The target is the quinol monooxygenase YgiN from Eubacteriales.

Target sequence: MIIDLIKFTAKTDCIDSAIRAMKTQTAQNRRDEGCLMSHVFQSGRNPAELYMLLGWENREALEKHLAAPHDAEFRADMDDKIAGPPEFFDWTQLV

Starting nanobody, numbered sequentially along the chain: EVQLVESGGGLVQAGGSLRLSCAASGSTFGTLVSGWYRQAPGKQRVVVASITPSGISGYSNSVKGRFTISRDNAKNTVYLQMNSLKPEDTAVYYCWLLKEGWETYWGQGTQVTVSS

Computed backbone of the complex, before any changes:
């Protein structure tokens, strides 16, 4: 399983709209072939810090997701709602 | 730094065809997802098509079956073959390149005008 963790820092006045965009993307991700998990989390200490956790069956599933129109639409929708570039984490599942 | 130059736009009658090209500068083109957006006057930019380094492509519903995206990694070029063109396809077409999952590079655009 390929794990993809992404941290978004929303602009203070865009937290609710960023959450809404991420919820929409999560629902669409779960329909992508080979999506094993898609979850959104909000930091309890800083409500502007939002996380998306994705799991893909293999590299081909991840590439199909990256080519999907809804992924390009999500990036365009989020771009004016975040305070800076998202942080990407390359993780390997150990257990 | 990556620079993108679109070409191949123009005026065409409905039902006609055009082939757009996007040349990228930079040695990393072959590892990056690429695609096309379009923007009609007074409207928001919308997704047209995208293609992965391995050649997996995706299309918006409005162009599926009429447009074909392809790439030539040796030439650092992505193409959009547009067939059965309709007046609603009239827009400025922008090539894009996705670096590191989010950072997007854009060209200046090429005008496509479809007359009825």
């Amino acid at each position: 399983m390929i794990i993809d963790l992404i941290k978004f820092t929303a602009k203070t006045d865009c937290i609710d709209s960023a959450i809404r965009a991420m919820k929409t993307q999560t629902a669409q991700n779960r329909r992508d072939e080979g999506c094993l998990m898609s979850h959104v989390f909000q930091s309890g200490r800083n409500p502007a810090e939002l996380y998306m956790l994705l799991g893909w069956e293999n590299r081909e599933a991840l590439e199909k997701h990256l080519a999907a129109p809804h992924d390009a639409e999500f990036r365009a929708d989020m771009d004016d709602k975040i305070a800076g570039p998202p942080e990407f984490f390359d993780w390997t599942q150990l257990v | 730094e990556v620079q993108l130059v679109e070409s191949g736009g123009g005026l065409v009658q409905a039902g006609g065809s055009l082939r757009l090209s996007c040349a990228a500068s930079g040695s990393t083109f072959g590892t990056l997802v690429s695609g096309w957006y379009r923007q009609a006057p007074g409207k928001q930019r919308v997704v047209v098509a995208s293609i992965t380094p391995s050649g997996i492509s995706g299309y918006s519903n409005s162009v599926k079956g009429r447009f074909t995206i392809s790439r030539d990694n040796a030439k650092n070029t992505v193409y959009l073959q547009m067939n059965s063109l309709k007046p609603e396809d009239t827009a400025v077409y922008y090539c894009w390149l996705l670096k590191e999952g989010w950072e997007t590079y854009w060209g200046q655009g090429t005008q496509v005008t479809v007359s009825s």

All structures and binding changes here came from computational prediction, and none was measured.

The first trial made the replacement L98F in the binder's CDR3, where the leucine lay against the target's R75. The modeled change appeared to impair binding, so the starting design remained the template. The variant could not be placed reliably on the target, perhaps because a rigid ring fitted poorly in the leucine's space.

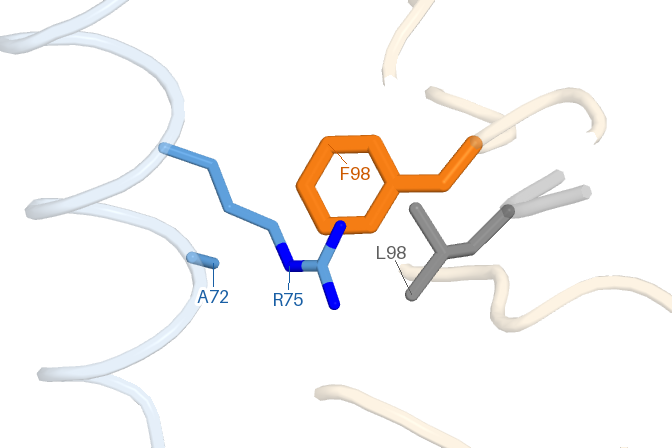
L98F near target A72 and R75, with the old side chain gray, the new one orange and target residues blue. Here and below, any dashes link polar atoms that lie close in one sampled model; the description keeps to bonds found in a majority of the models.

Trial 2 tested T52Y in CDR2. The threonine hydrogen-bonded to the target's E63 and rested against both E63 and A67. With tyrosine, predicted engagement was greatly impaired, and no dependable pose emerged. Tyrosine keeps a hydroxyl but carries it much farther out, on a ring probably too large for this spot.

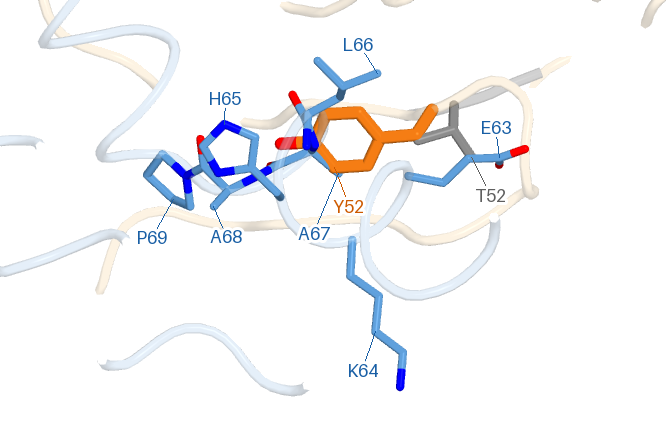
T52Y laid onto the earlier pose, with target residues E63 through P69.

Trial 3 introduced L32S at a CDR1 position with no consistent target contact. The binder's hold was predicted to tighten, and this variant became the template. The serine made no steady contact either, although the binder's I56 now reached the target's E63. Any benefit was probably indirect, perhaps through how the loops settled.

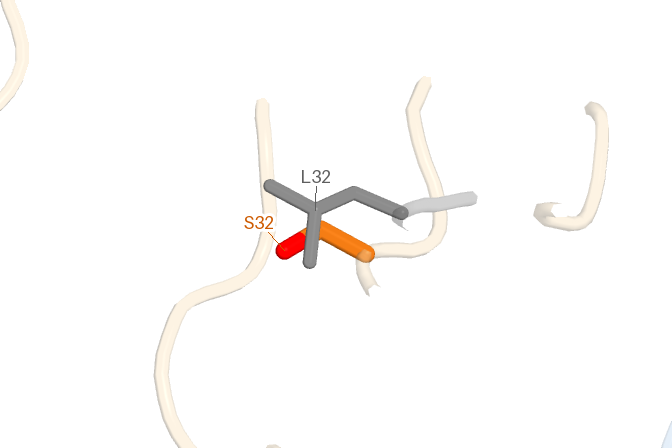
L32S, with no target residue close enough to draw.

In trial 4, S50Q lengthened a CDR2 side chain that sat against the target's A67. This binder was expected to bind less avidly than the template. Glutamine kept the contact and added a hydrogen bond to the A67 backbone, but the binder's V47 lost target P69 and its I56 lost E63. The longer side chain may have won its bond by pushing neighboring surfaces apart.

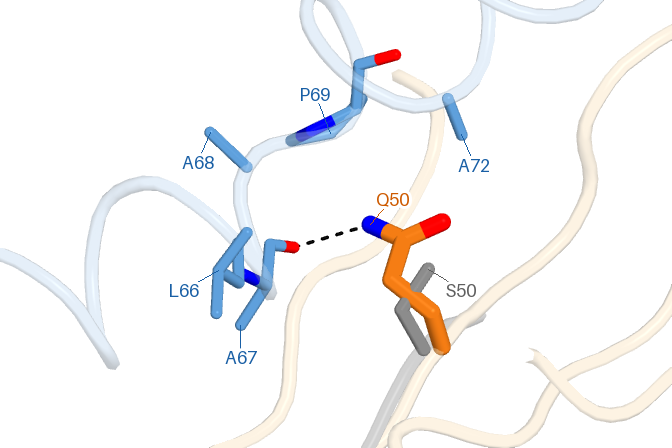
S50Q beside target L66, A67, A68, P69 and A72.

Trial 5 combined S50T, again next to target A67, with G101A in CDR3, where glycine only grazed target R75 and F88. Expected binding was weaker than the template's. Threonine still met A67 and alanine settled against F88, but the binder's I56 lost E63. That contact had also vanished with S50Q, hinting that extra bulk at 50 was unwelcome, although either replacement could have been responsible.

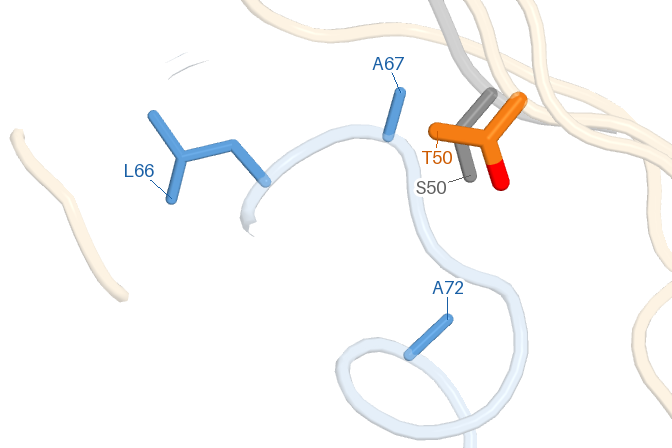
S50T with target L66, A67 and A72.

Trial 6 paired I56P with L98M. The CDR2 isoleucine lay along target E63 and K64, and the leucine against R75. This form was predicted to grip far less tightly, and its position on the target was uncertain. Proline restricts the backbone and methionine is more flexible than leucine, so either might have loosened the fit.

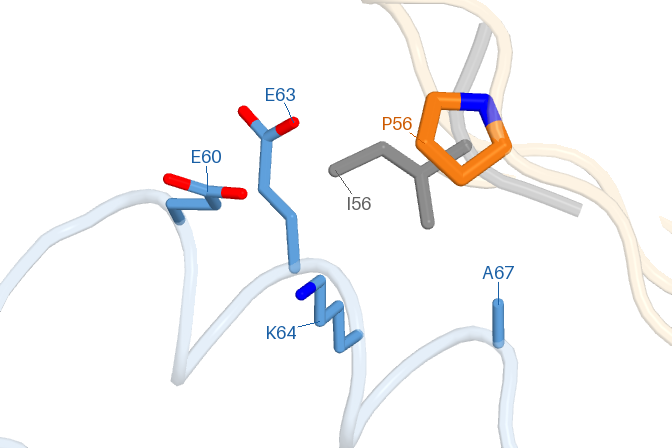
I56P with target E60, E63, K64 and A67.

Trial 7 brought together T52M and W102L. T52 touched and hydrogen-bonded to target E63. W102, in CDR3, nestled among target F8, F74, R75, M78, I82, P86 and F88 and hydrogen-bonded to D79. In the model, the pair appeared to impair binding severely, leaving no reliable pose. Leucine probably underfilled that largely nonpolar pocket, though the longer methionine at 52 may also have hurt.

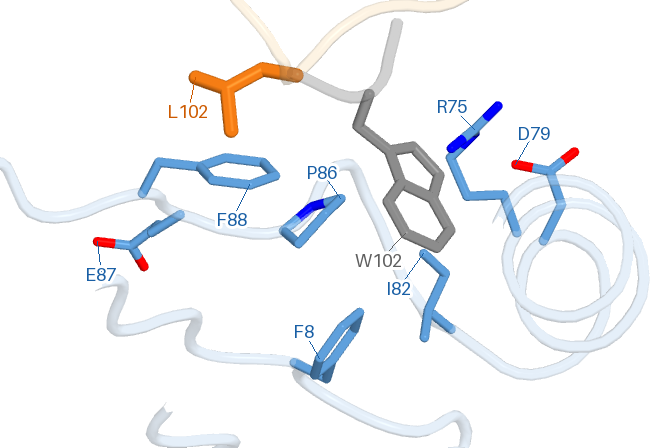
W102L laid onto the earlier pose, with target residues including F8, R75, D79, I82 and F88.

Trial 8 made S50T beside target A67 and W102S in the tryptophan's pocket. Engagement was likely to be greatly impaired, and the complex could not be modeled with confidence. Because trial 5 had kept a pose with S50T, the likelier cause was the small, polar serine leaving the pocket empty.

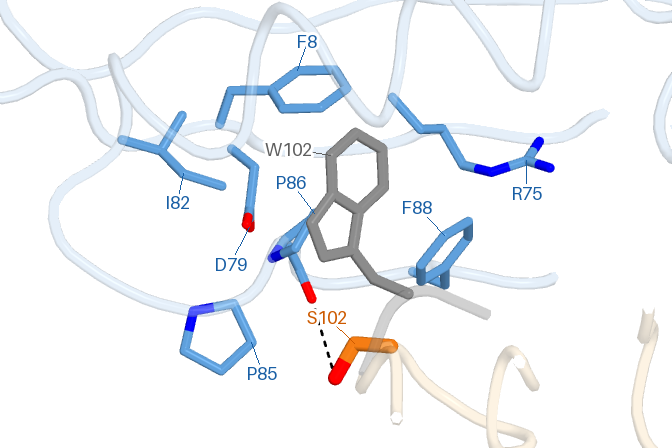
W102S with target F8, R75, D79, I82, P85, P86 and F88.

Trial 9 altered two residues at the rim, with S57T in CDR2 and E100P in CDR3. The originals brushed target A67 and F88, respectively. The computed hold loosened sharply. Threonine still brushed A67, proline had no steady contact, and the binder's W102 lost its hydrogen bond to D79. Proline may have distorted the loop carrying the tryptophan, but it was not tested alone.

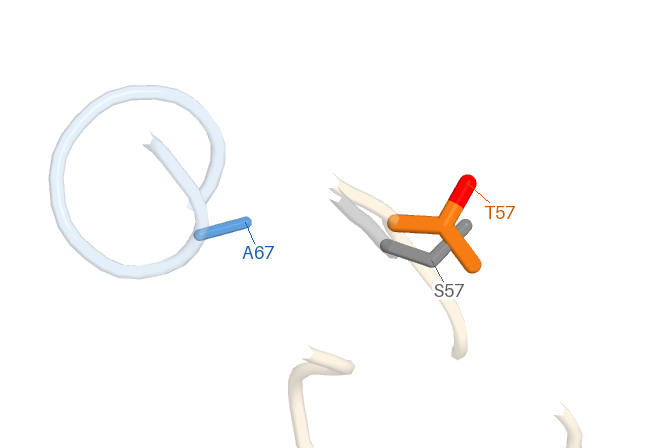
S57T next to target A67.

Trial 10 joined T52H, at the threonine bonded to target E63, with E103K, at a CDR3 glutamate that just reached target P85. The variant was predicted to bind far less avidly and had no trustworthy pose. Another ring at 52 plausibly crowded the target helix, although the charge reversal at 103 could have contributed.

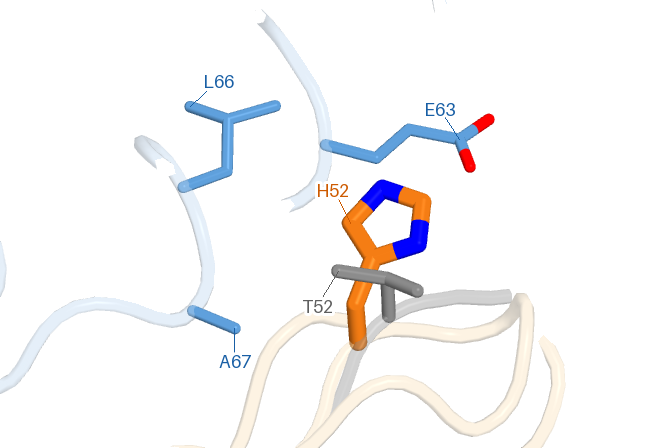
T52H with target E63, L66 and A67.

Trial 11 tested W102Y alone, exchanging the tryptophan in the pocket around target F8, F74 and F88 for another aromatic residue. Expected binding was far weaker than the template's, with no convincing placement. Aromatic character was apparently not enough: the pocket seemed to favor the breadth of tryptophan's two rings, and perhaps its ring NH.

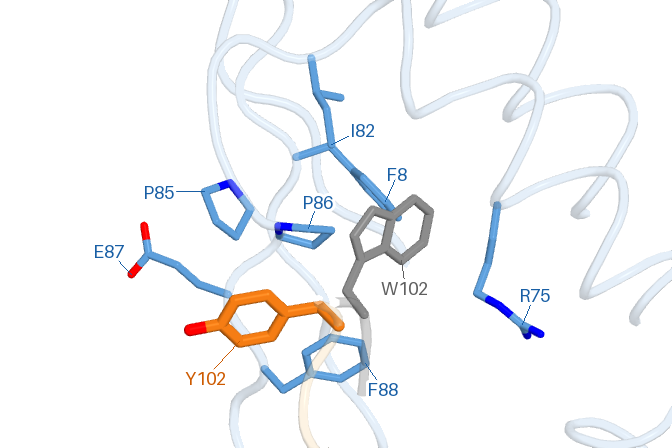
W102Y with target residues including F8, R75, I82, P86 and F88.

Trial 12 made P53V in CDR2, where proline had no regular contact with the target. This form was predicted to grip about as tightly as the template and was not carried forward. Valine also stayed clear of the target, suggesting that the loop did not depend on proline's rigidity.

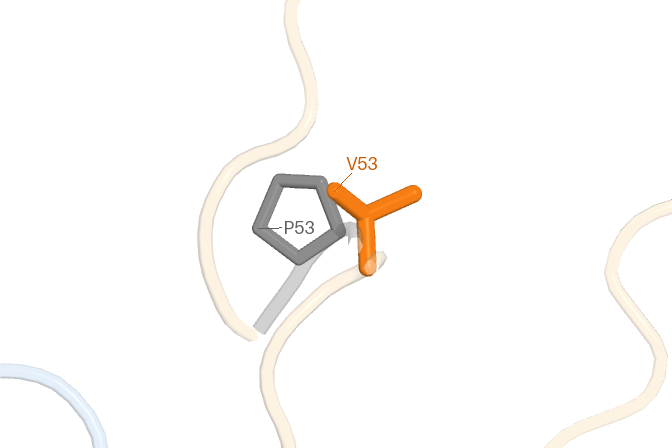
P53V, with no target residue within drawing range.

Trial 13 combined F29D and V33L in CDR1. F29 had no lasting target contact, while V33 touched the target's L66. The modeled pair appeared to enhance binding, and both entered the template. Aspartate stayed away from the target, leucine reached A67 as well as L66, and the binder's I56 added a contact with E60. A longer aliphatic side chain plausibly covered this nonpolar patch better, though F29D may have shared the credit.

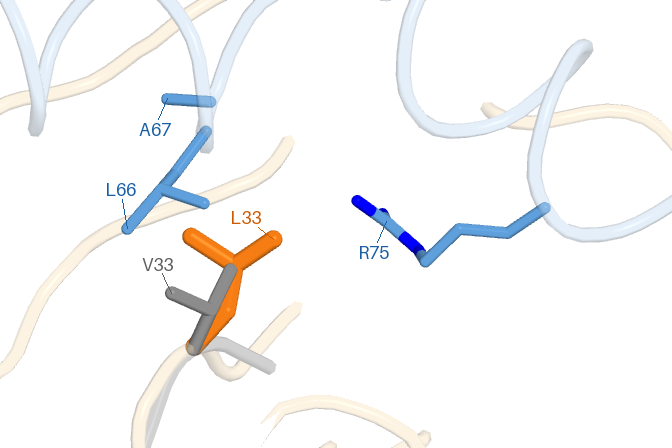
V33L with target L66, A67 and R75.

Trial 14 introduced T52E and I56Y. The threonine was bonded to target E63, and the isoleucine spanned E60, E63 and K64. Predicted engagement was greatly impaired, and no pose was well supported. Glutamate would put negative charge beside E63 and tyrosine would add bulk against the same helix, so either could have been the cause.

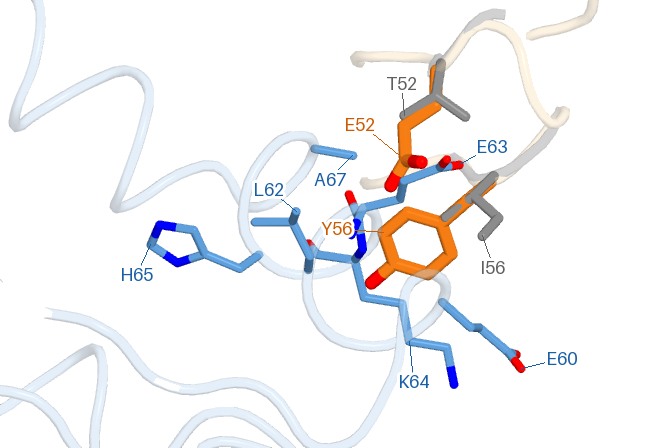
I56Y and T52E laid onto the earlier pose, with target residues including E60, E63, K64 and A67.

Trial 15 made Y59H in CDR2 and E100D in CDR3, at residues that only skimmed target P69 and F88, respectively. The binder's hold was predicted to stay about the same, and the template was kept. Both light contacts persisted, as might be expected for fairly conservative replacements at the edge of an interface.

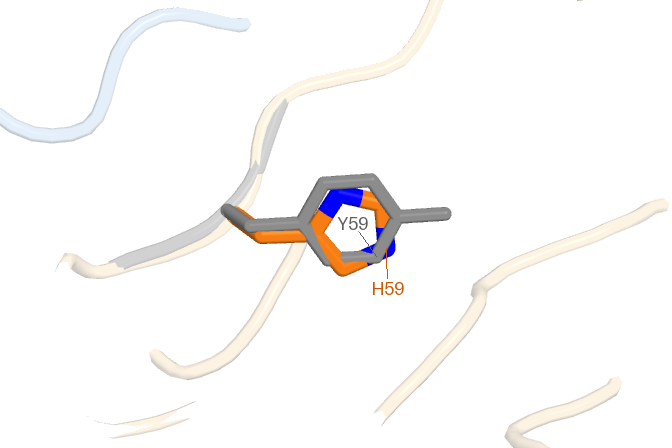
Y59H, with no target residue near enough to show.

Trial 16 paired L33V with T52V. The leucine covered target L66 and A67, and the threonine hydrogen-bonded to E63. The variant was expected to bind about as avidly as the template, which stayed unchanged. V33 touched only L66, and V52 lay against E63 without the bond. The binder's framework Y37 gained a hydrogen bond to the target's A72 backbone, while its W102 lost M78. Since valine resembles threonine in shape, compactness at 52 may have mattered more than the hydroxyl, although these other shifts could have masked a cost.

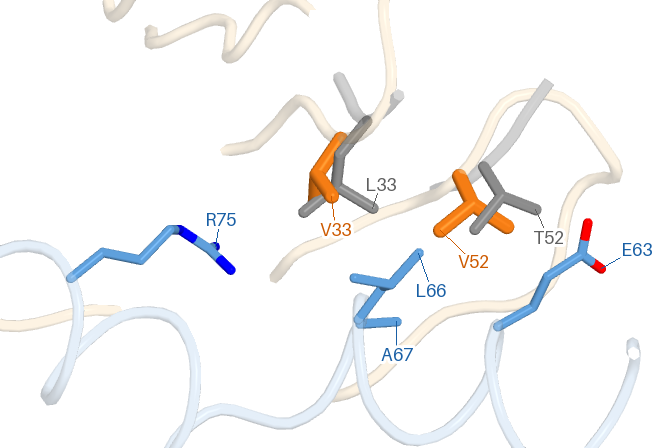
L33V and T52V with target E63, L66, A67 and R75.

Trial 17 combined W96N and G101A in CDR3. W96 lightly touched target R75, and G101 grazed R75 and F88. Expected binding was stronger than the template's, and both replacements were adopted. Asparagine made no steady contact, and alanine just brushed P85, P86 and F88. These faint contacts did not explain the gain. G101A had also been in the weaker variant of trial 5, so its own effect remained unresolved.

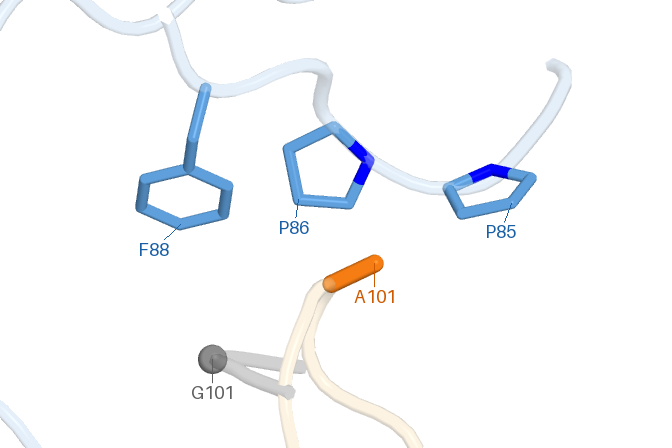
G101A with target P85, P86 and F88, the old binder laid onto the new pose.

Trial 18 made S54H and I56K in CDR2. The serine hydrogen-bonded to target E63, and the isoleucine lay across E60, E63 and K64. This form was predicted to grip far less tightly. Histidine hardly touched E63, and lysine met E63, K64 and A67 but not E60. The binder's Y37 gained contact with A72, while its L33 lost A67. The missing hydrogen bond or a lysine close to the like-charged K64 may have been responsible.

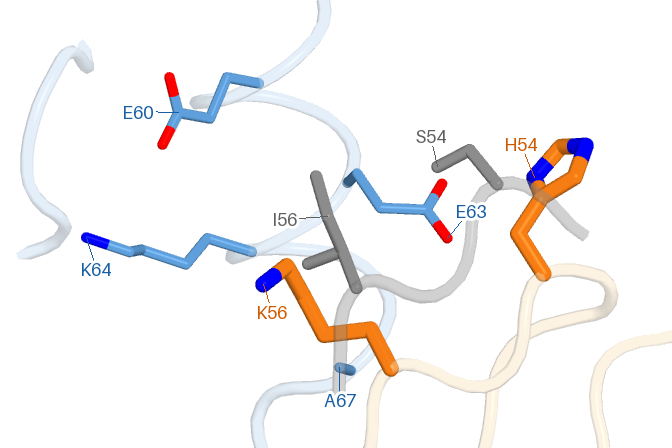
I56K and S54H with target E60, E63, K64 and A67.

The best design was the template from trial 17, carrying F29D, L32S, V33L, W96N and G101A. It had a confidently modeled interface and was predicted to bind far better than the starting nanobody.

Its sequence: EVQLVESGGGLVQAGGSLRLSCAASGSTDGTSLSGWYRQAPGKQRVVVASITPSGISGYSNSVKGRFTISRDNAKNTVYLQMNSLKPEDTAVYYCNLLKEAWETYWGQGTQVTVSS

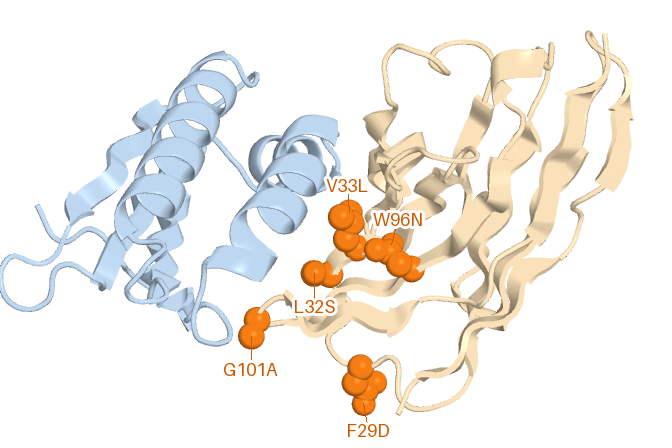
The final complex, with the target pale blue, the binder pale orange and side chains that differ from the start as orange spheres.

Against this target, the predictions favor tryptophan at binder position 102, filling the pocket formed by target F8, F74, R75, M78, I82, P86 and F88, with leucine at 98 against R75. Along the target's surface from E60 to A72, they favor compact binder residues: serine at 50 against A67, and threonine at 52 and serine at 54 bonding to E63, with valine apparently tolerated at 52. Aliphatic side chains complete the fit, with I56 across target E60, E63 and K64, L33 or the smaller valine at L66, and framework V47, never varied, on P69 and A72.

The predictions argue against shrinking W102, putting phenylalanine at 98, or enlarging 50 or 52. Less firmly, because these were tested only in pairs, they disfavor proline at 56 or 100, tyrosine or lysine at 56, and histidine at 54. Every favored step left the main anchors in place and changed residues beside them or outside the interface.